# Side-chain swaps in a minibinder for a DUF3800 protein

The target was a DUF3800 domain-containing protein from Micrococcaceae.

Target sequence: MQQRNGWEPIAGKHRAAASVYGKALTAIVDSGAKVFLQGMDVERQNARYSNPHDPHEVVLRHVLERVDEYARQKQLDVLVMADQEPGQAQHAAMIELFSQTGTPGYRSSTLSRIIQPVRFDDSHYHAGLQAADLAAYLYNRKCCDRGAHPRALKARKDLSAKLSPAVHHERFWMP

Starting binder sequence: GDRTVLEVMLQPFRRIDEGGQDLLTYAALVFERDLDDPNAESADEEDLRSLAAQADDGLTPEELSALFRALVASIRRERR

Computed backbone of the complex, before any changes:
Amino acid sequence: MQQRNGWEPIAGKHRAAASVYGKALTAIVDSGAKVFLQGMDVERQNARYSNPHDPHEVVLRHVLERVDEYARQKQLDVLVMADQEPGQAQHAAMIELFSQTGTPGYRSSTLSRIIQPVRFDDSHYHAGLQAADLAAYLYNRKCCDRGAHPRALKARKDLSAKLSPAVHHERFWMP
Amino acid sequence: GDRTVLEVMLQPFRRIDEGGQDLLTYAALVFERDLDDPNAESADEEDLRSLAAQADDGLTPEELSALFRALVASIRRERR
């Protein structure tokens, strides 16, 4: 049996890929997970503001504020695992700063339920991080409205419907 | 005593499409987990792989698992 070096998107495999994607989304729902989705149009942010904040800091702050709010309502502490990335030290430091001084803005939060520090690991070892990749990607493509083929748009709609029962929070910011 | 926490799996995705849209998204998957239960599991690779494998008559469980990993790897390559 020859070695396979990852995904080979041959035309005959599109249905199998969509099926696997859908089953993974159904597994997220069946696990009882709550899904929080946040996004932003970075192009519009850059066009609107002369010195825009780092988009990762903005979107990460927003999603963590909503998770912290949920955790406070449930009176439970939060352990965060994130994927390893070149900017992880900066993002960890930012989250720690928020826990000390509060997030900026009208709905400021100290992220009081989020246990510091946030942990990072290779997503290869965590199915939950892999599932989160699927959710972040799907939401990104759902919010993208330019140049998509109608068949792709239908696939995104169908997959989003599979995840929808688990979605607790969803907001996309168009600056 | 029994300790329940929320375990959060957090991922970004960002891509500039051919229309020039530069969208950044984050997903947080929040699992309720009992730290005192030695058999407690978060969603993990085997649970997701097992559920993904259950219903496609055209593929073996091994083929479904490989497609799942290839799909995730493809998404990760697009994040850059």

All structures, and every verdict on how a swap affected binding, were computed rather than measured.

## Valine 5 to histidine, leucine 24 to arginine

In the binder's first strand, Val5 grazed target Asp77 and Leu79. In its third, Leu24 lay against target Pro55, His56 and Val59.

With both swapped, predicted binding was about the same, and the starting sequence remained the working design. His5 leaned on target Leu79, while Arg24 kept leucine's contacts, probably because its long hydrocarbon stem could stand in for leucine.

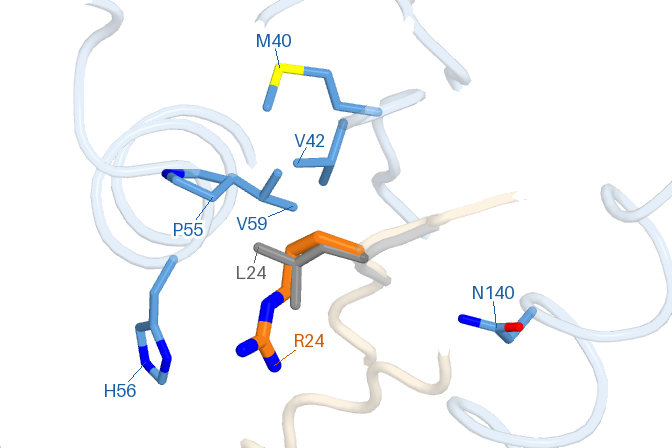
Leucine 24 to arginine, with the old side chain gray, the new one orange, and target residues including Pro55, His56 and Val59 blue. Dashes in these pictures mark polar contacts in a single prediction; the text follows the consensus of the predictions, so the two can differ.

## Glutamine 11 to proline, arginine 14 to tyrosine

Binder loop residue Gln11 hydrogen-bonded to target Asp83, Asp133 and the Leu129 backbone. Arg14, in the second strand, touched target Val42.

The modelled interface improved, and this became the working design. Pro11 gave up those hydrogen bonds but stayed against target Ala132 and Asp133. Tyr14 now hydrogen-bonded to target Asp133 and met Ala136 and Tyr137. Its ring and hydroxyl may have repaid the loss, though neither swap was tested alone.

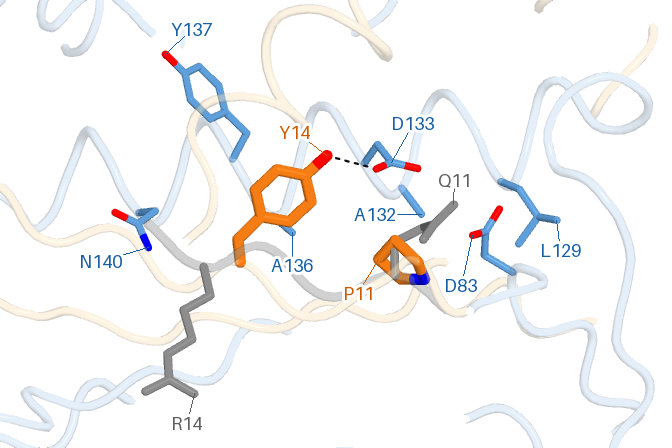
Glutamine 11 to proline and arginine 14 to tyrosine, with target Asp83, Asp133 and Tyr137.

## Glutamine 21 to arginine, leucine 71 to phenylalanine

The binder's third-strand Gln21 hydrogen-bonded to target Asp145, beside Cys144 and Arg146. Leu71, in its second helix, brushed target Ala17, Val20 and Tyr21.

This design was a poorer predicted binder and was dropped. Arg21 formed salt bridges with target Asp41 and Asp145 but approached the positive Arg146, while Phe71 pressed closer to leucine's neighbors. Repulsion or ring crowding may have outweighed the added contacts.

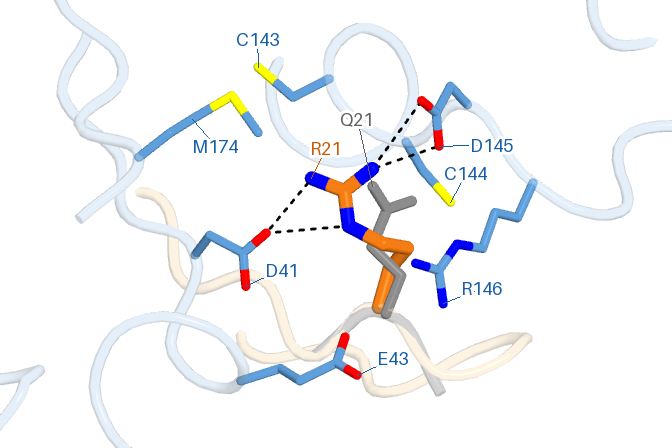
Glutamine 21 to arginine, with target Asp41, Asp145 and Arg146.

## Isoleucine 16 to asparagine, arginine 76 to glutamate

Ile16, in the binder's second strand, rested on target Tyr137, Asn140 and Arg141. Arg76, in its second helix, formed salt bridges with target Asp83 and Asp133.

The modelled interaction got weaker, so neither swap was kept. Asn16 touched target Cys144 instead, and Glu76 paired with target Arg156. The aspartates probably repelled glutamate, although losing isoleucine's nonpolar surface could also have mattered.

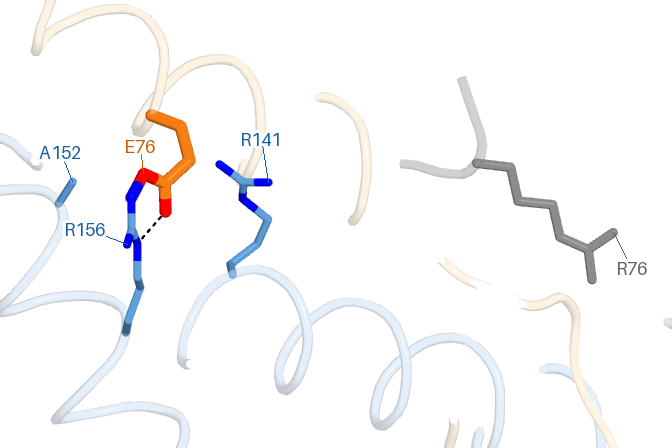
Arginine 76 to glutamate, with the old binder overlaid on the new pose and target Arg141, Ala152 and Arg156.

## Glutamate 46 to valine, leucine 59 to glutamate

Neither Glu46, in the binder's first helix, nor Leu59, in the following loop, had a steady partner on the target.

The resulting design was expected to be a stronger binder and became the working design. Val46 met target Ser31, and Glu59 formed a salt bridge with target Lys23. Either new contact could have helped seat the binder's helices.

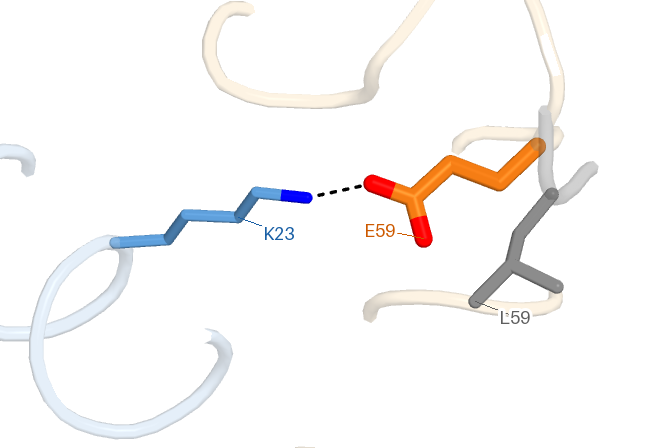
Leucine 59 to glutamate near target Lys23, with the old binder overlaid on the new pose.

## Leucine 29 to valine, aspartate 44 to glycine

The binder's third-strand Leu29 nestled among target Ile28, Val35, Ala131 and Ala132. Its first-helix Asp44 hydrogen-bonded to target His126 and the backbone of Ala127 and Gly128.

The modelled interface deteriorated, and the design was set aside. Val29 no longer reached target Ile28 or Ala131, and Gly44 lost the hydrogen bonds. Both losses plausibly hurt, as might glycine's tendency to loosen a helix.

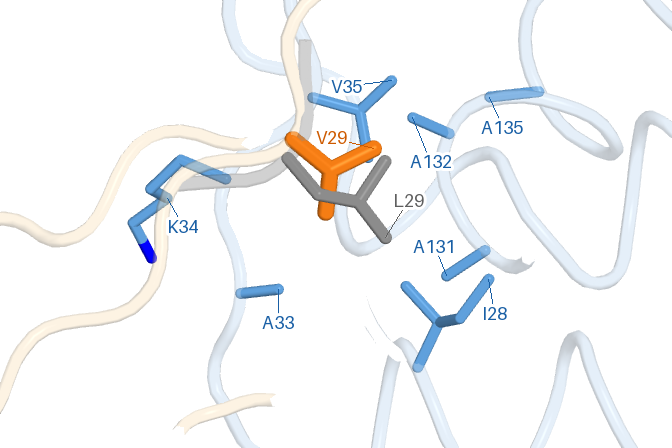
Leucine 29 to valine, with target Ile28, Val35, Ala131 and Ala132.

## Glutamine 54 to leucine, leucine 71 to alanine

Gln54, in the binder's first helix, touched target Lys23 and Thr26 and hydrogen-bonded to Asp30. Binder Leu71 by now sat among target Trp7, Pro9, Val20, Tyr21 and Leu134.

A far poorer predicted binder resulted and was discarded. Leu54 stayed against target Lys23 and Thr26 but lost the Asp30 bond, and Ala71 made no lasting contact. Emptying that hydrophobic site was probably the larger cost, though the pairing left this unproven.

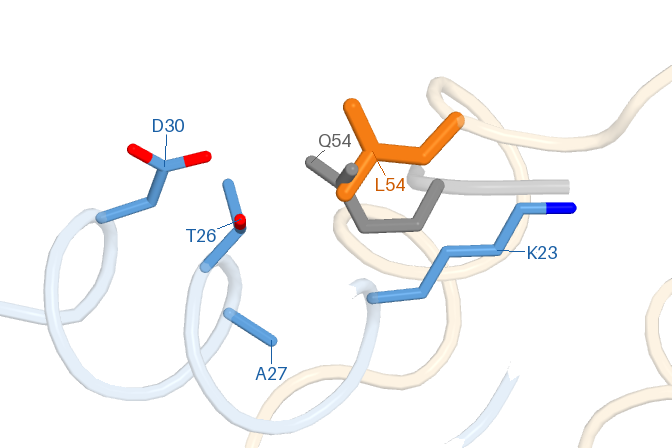
Glutamine 54 to leucine, with target Lys23, Thr26 and Asp30.

## Valine 8 to tryptophan, glutamate 59 to tryptophan

The binder's first-strand Val8 lay against target Val78 and Val80, while its Glu59 paired with target Lys23.

The modelled interaction got much weaker, and the working design stood. Trp8 additionally reached target Val63, Leu64, Val67 and Ile114, and Trp59 met target Ala16, Ser19 and Val20. However, binder positions 56 and 59 both lost their salt bridges to target Lys23. That loss, or crowding around Trp8, may have overridden the broader contact.

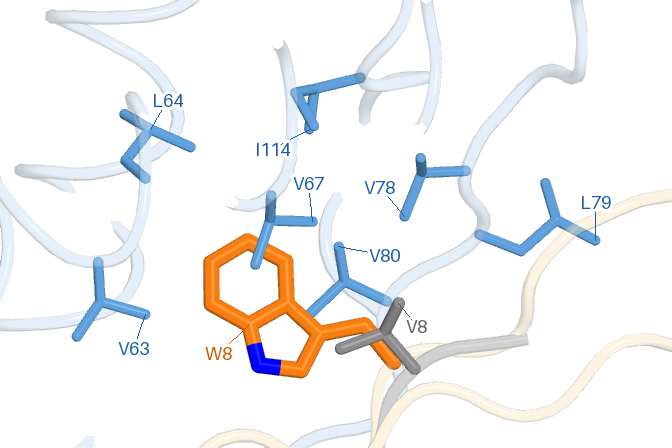
Valine 8 to tryptophan, with target Val63, Leu64, Val78 and Val80.

## Leucine 24 to glutamate, alanine 70 to tyrosine

Binder Leu24 covered target Pro55, His56 and Val59, whereas Ala70, in the second helix, only skimmed target Arg4 and Trp7.

This design was expected to be a much weaker binder and was not kept. Glu24 retained leucine's neighbors and hydrogen-bonded to target His56, and Tyr70 touched target Gly6. Glutamate, shorter than the tolerated arginine, may have held its charge too near a largely nonpolar patch, but tyrosine's bulk could also have been responsible.

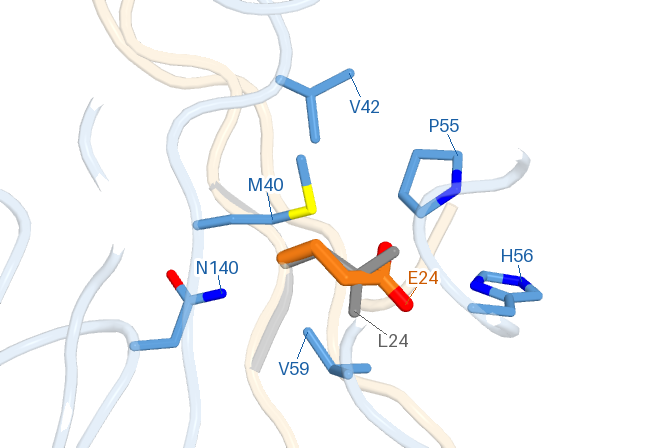
Leucine 24 to glutamate, with target Pro55, His56 and Val59.

## Phenylalanine 31 to valine, isoleucine 75 to threonine

Phe31, in the binder's third strand, touched target Ala33. Its second-helix Ile75 fitted against target Pro9, Asp133, Leu134 and Tyr137.

The modelled interface deteriorated sharply, and both swaps were dropped. Val31 still reached target Ala33, but Thr75 kept only target Tyr137. This suggested that the smaller, more polar threonine filled its site poorly.

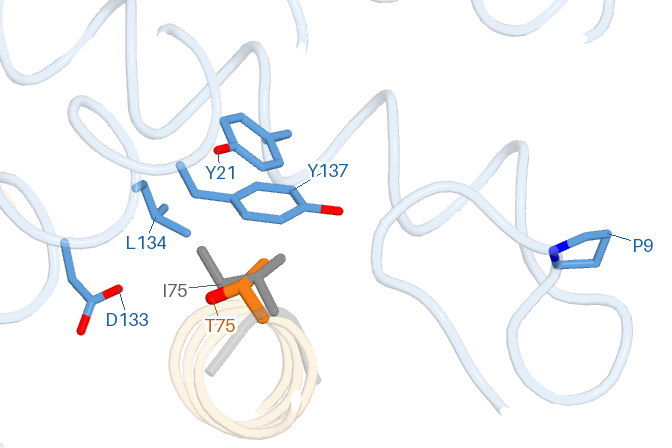
Isoleucine 75 to threonine, with target Pro9, Leu134 and Tyr137.

## Arginine 3 to lysine, arginine 15 to asparagine

Near the binder's amino terminus, Arg3 formed a salt bridge with target Asp77. Its second-strand Arg15 leaned on target Val42.

The modelled interaction held roughly steady, leaving the working design in place. Lys3 lost the bridge, and Asn15 only grazed target Val42 and Asn140, so both original contacts appeared dispensable.

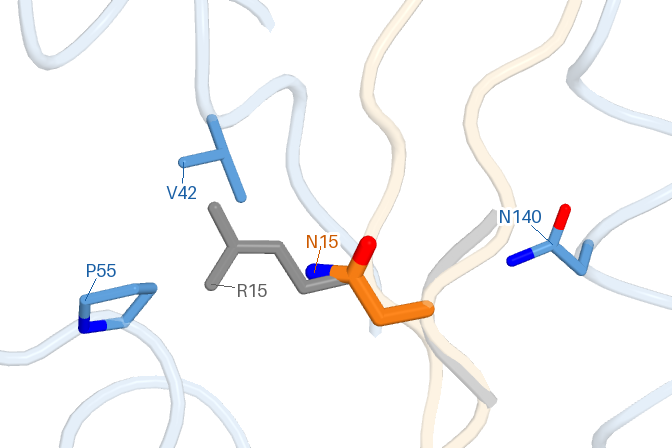
Arginine 15 to asparagine, with target Val42, Pro55 and Asn140.

## Leucine 23 to histidine, isoleucine 75 to methionine

The binder's third-strand Leu23 sat among target Asp41, Cys143, Cys144 and Phe172. Its Ile75 adjoined target Pro9, Asp133, Leu134 and Tyr137.

The swaps gave a poorer predicted binder and were abandoned. His23 kept its neighbors and added a hydrogen bond to the target's Cys143 backbone, while Met75 touched only target Tyr21 and Tyr137. Methionine may have lacked the branched shape for this site, or histidine may have been too polar for its own.

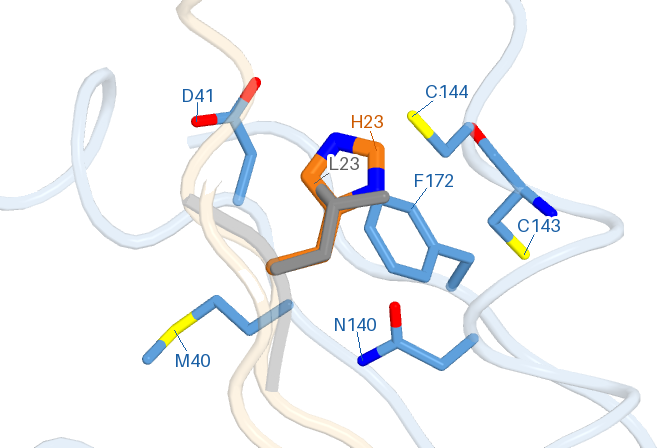
Leucine 23 to histidine, with target Cys143, Cys144 and Phe172.

## Proline 11 to glutamine, tyrosine 14 to arginine

These swaps restored the starting residues. Binder Pro11 had touched target Ala132 and Asp133, and binder Tyr14 had engaged target Asp133, Ala136 and Tyr137.

Predicted binding was little changed, so the working design kept proline and tyrosine. Gln11 regained its hydrogen bonds, Arg14 made only glancing contacts, and binder Phe13 took over target Ala136 and Tyr137. The arrangements seemed to be alternative ways of covering one patch, which tempered the earlier gain.

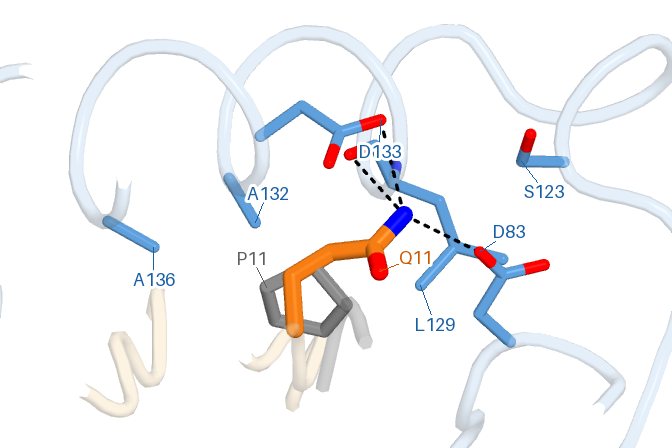
Proline 11 to glutamine, with target Asp83, Leu129 and Asp133.

## Glutamate 59 to arginine, arginine 77 to tryptophan

Binder Glu59 was paired with target Lys23, while Arg77, in the second helix, scarcely reached target Arg4.

The modelled interaction became far weaker, and the design was discarded. Arg59 merely brushed target Ala16, and Trp77 found no steady partner. As with tryptophan at position 59, losing the salt bridge was a plausible cause, though again a second swap was present.

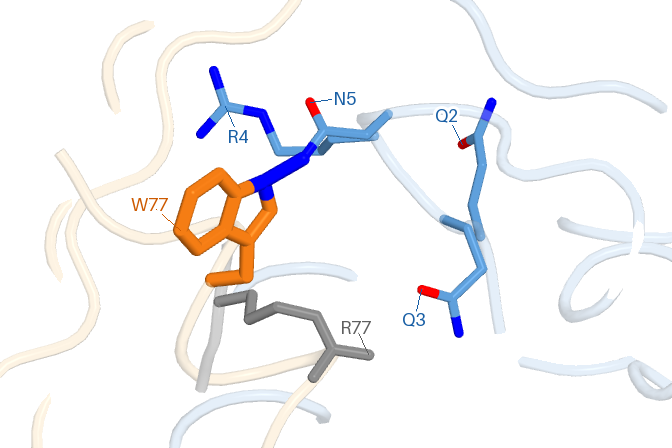
Arginine 77 to tryptophan, with target Gln2, Gln3, Arg4 and Asn5.

## Aspartate 44 to leucine, arginine 76 to alanine

Binder Asp44 hydrogen-bonded to target His126, Ala127 and Gly128. Binder Arg76 bridged target Asp83 and Asp133 and hydrogen-bonded to Ser123.

This was a much poorer predicted binder and went no further. Leu44 only skimmed target Gly128, and Ala76 hardly met target Asp133. Neither nonpolar side chain could replace the lost polar bonds, which probably explained the decline.

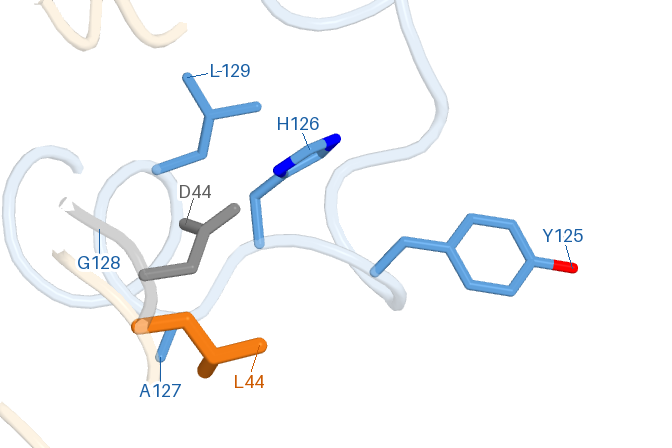
Aspartate 44 to leucine, with target His126, Ala127 and Gly128.

## Leucine 10 to methionine, glutamine 21 to tyrosine

The binder's first-strand Leu10 rested on target Val80 and Ala82, and its Gln21 hydrogen-bonded to target Asp145.

The modelled interface was comparable, and the working design stayed. Met10 kept the backbone pairing and also reached target Leu64, while Tyr21 still hydrogen-bonded to target Asp145. Each seemed to do its predecessor's job, tyrosine without the charge that arginine had brought.

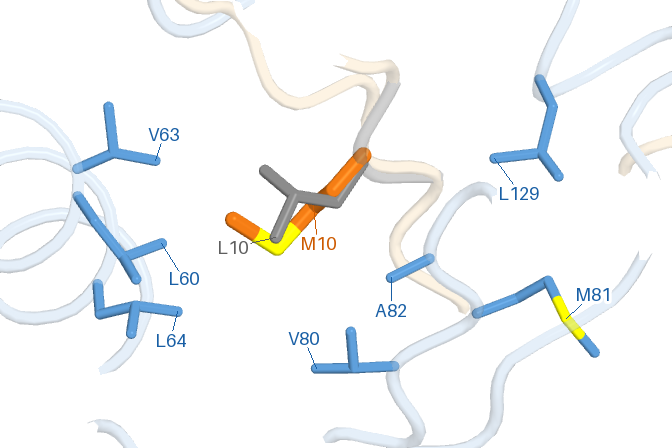
Leucine 10 to methionine, with target Leu64, Val80 and Ala82.

## Phenylalanine 13 to tyrosine, arginine 69 to glutamate

Binder loop residue Phe13 lay against target His56, and Arg69, in the second helix, grazed target Gln130.

Expected binding hardly moved, and neither swap was adopted. Tyr13 kept the contact with target His56, and Glu69 only brushed target His124 and Gln130. The ring was preserved, and the charge reversal was probably too peripheral to matter.

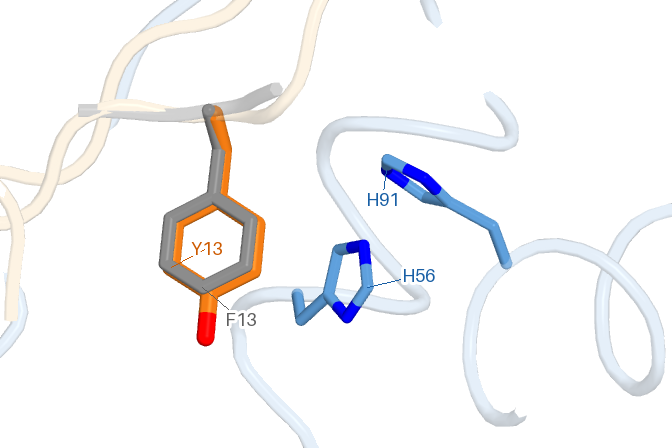
Phenylalanine 13 to tyrosine, with target His56 and His91.

## Tyrosine 26 to phenylalanine, valine 72 to alanine

The binder's third-strand Tyr26 hydrogen-bonded to target His56 and lay on Val59 and Leu60. Its second-helix Val72 touched target Gln130, Asp133 and Leu134.

The modelled interface deteriorated greatly, so the swaps were dropped. Phe26 met target Val59, Leu60 and Val63 but lost His56, and Ala72 had no stable contact. The missing hydroxyl, the gap under the helix, or both could have been the cause.

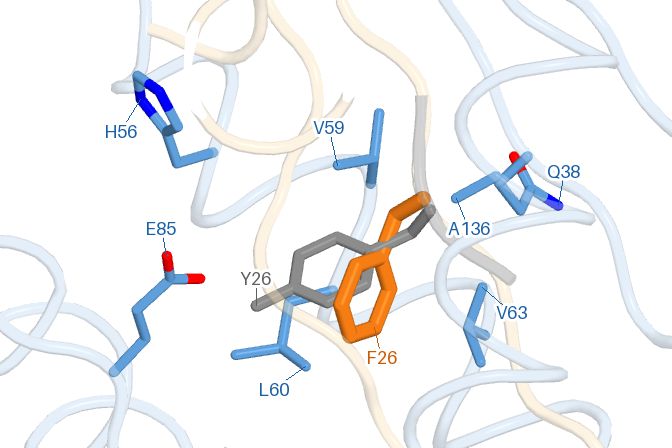
Tyrosine 26 to phenylalanine, with target His56, Val59 and Leu60.

## The resulting design and the target's preferences

The best design overall combined glutamine 11 to proline, arginine 14 to tyrosine, glutamate 46 to valine and leucine 59 to glutamate. It was a far better predicted binder than the start, with a confidently modelled interface.

Final binder sequence: GDRTVLEVMLPPFYRIDEGGQDLLTYAALVFERDLDDPNAESADEVDLRSLAAQADDGETPEELSALFRALVASIRRERR

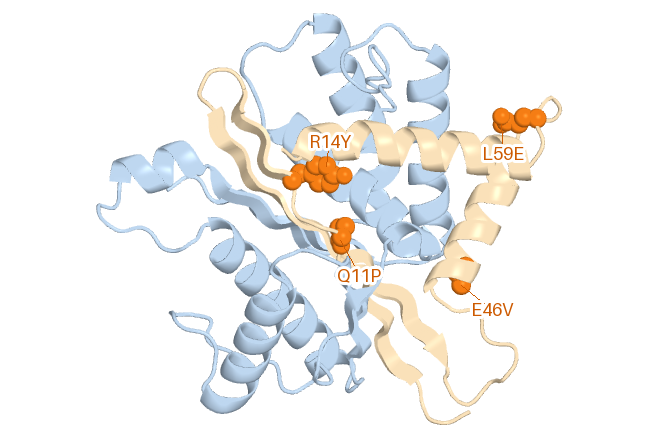
The final complex, with the target pale blue, the binder pale orange and side chains that differ from the start as orange spheres.

Because swaps came in pairs, preferences at single positions remained inferences. The predictions favored a binder whose first and third strands paired with the target's backbone, with moderately sized hydrophobic side chains at Val8, Leu23, Leu24 and Leu29. On the binder's second helix, they favored branched aliphatic residues at Leu71, Val72 and Ile75, around target Leu134.

They also favored matched polar partners: binder Arg76 for target Asp83 and Asp133, binder Glu59 for target Lys23, binder Asp44 for target His126 and the adjoining backbone, and binder Tyr26 for target His56. Binder positions 3, 5, 10, 13, 15 and 69 tolerated the swaps tried. The changes to avoid, by these predictions, were shrinking well-seated hydrophobic residues, removing paired charges, and placing tryptophan at position 8 or glutamate at position 24, even where new contacts appeared.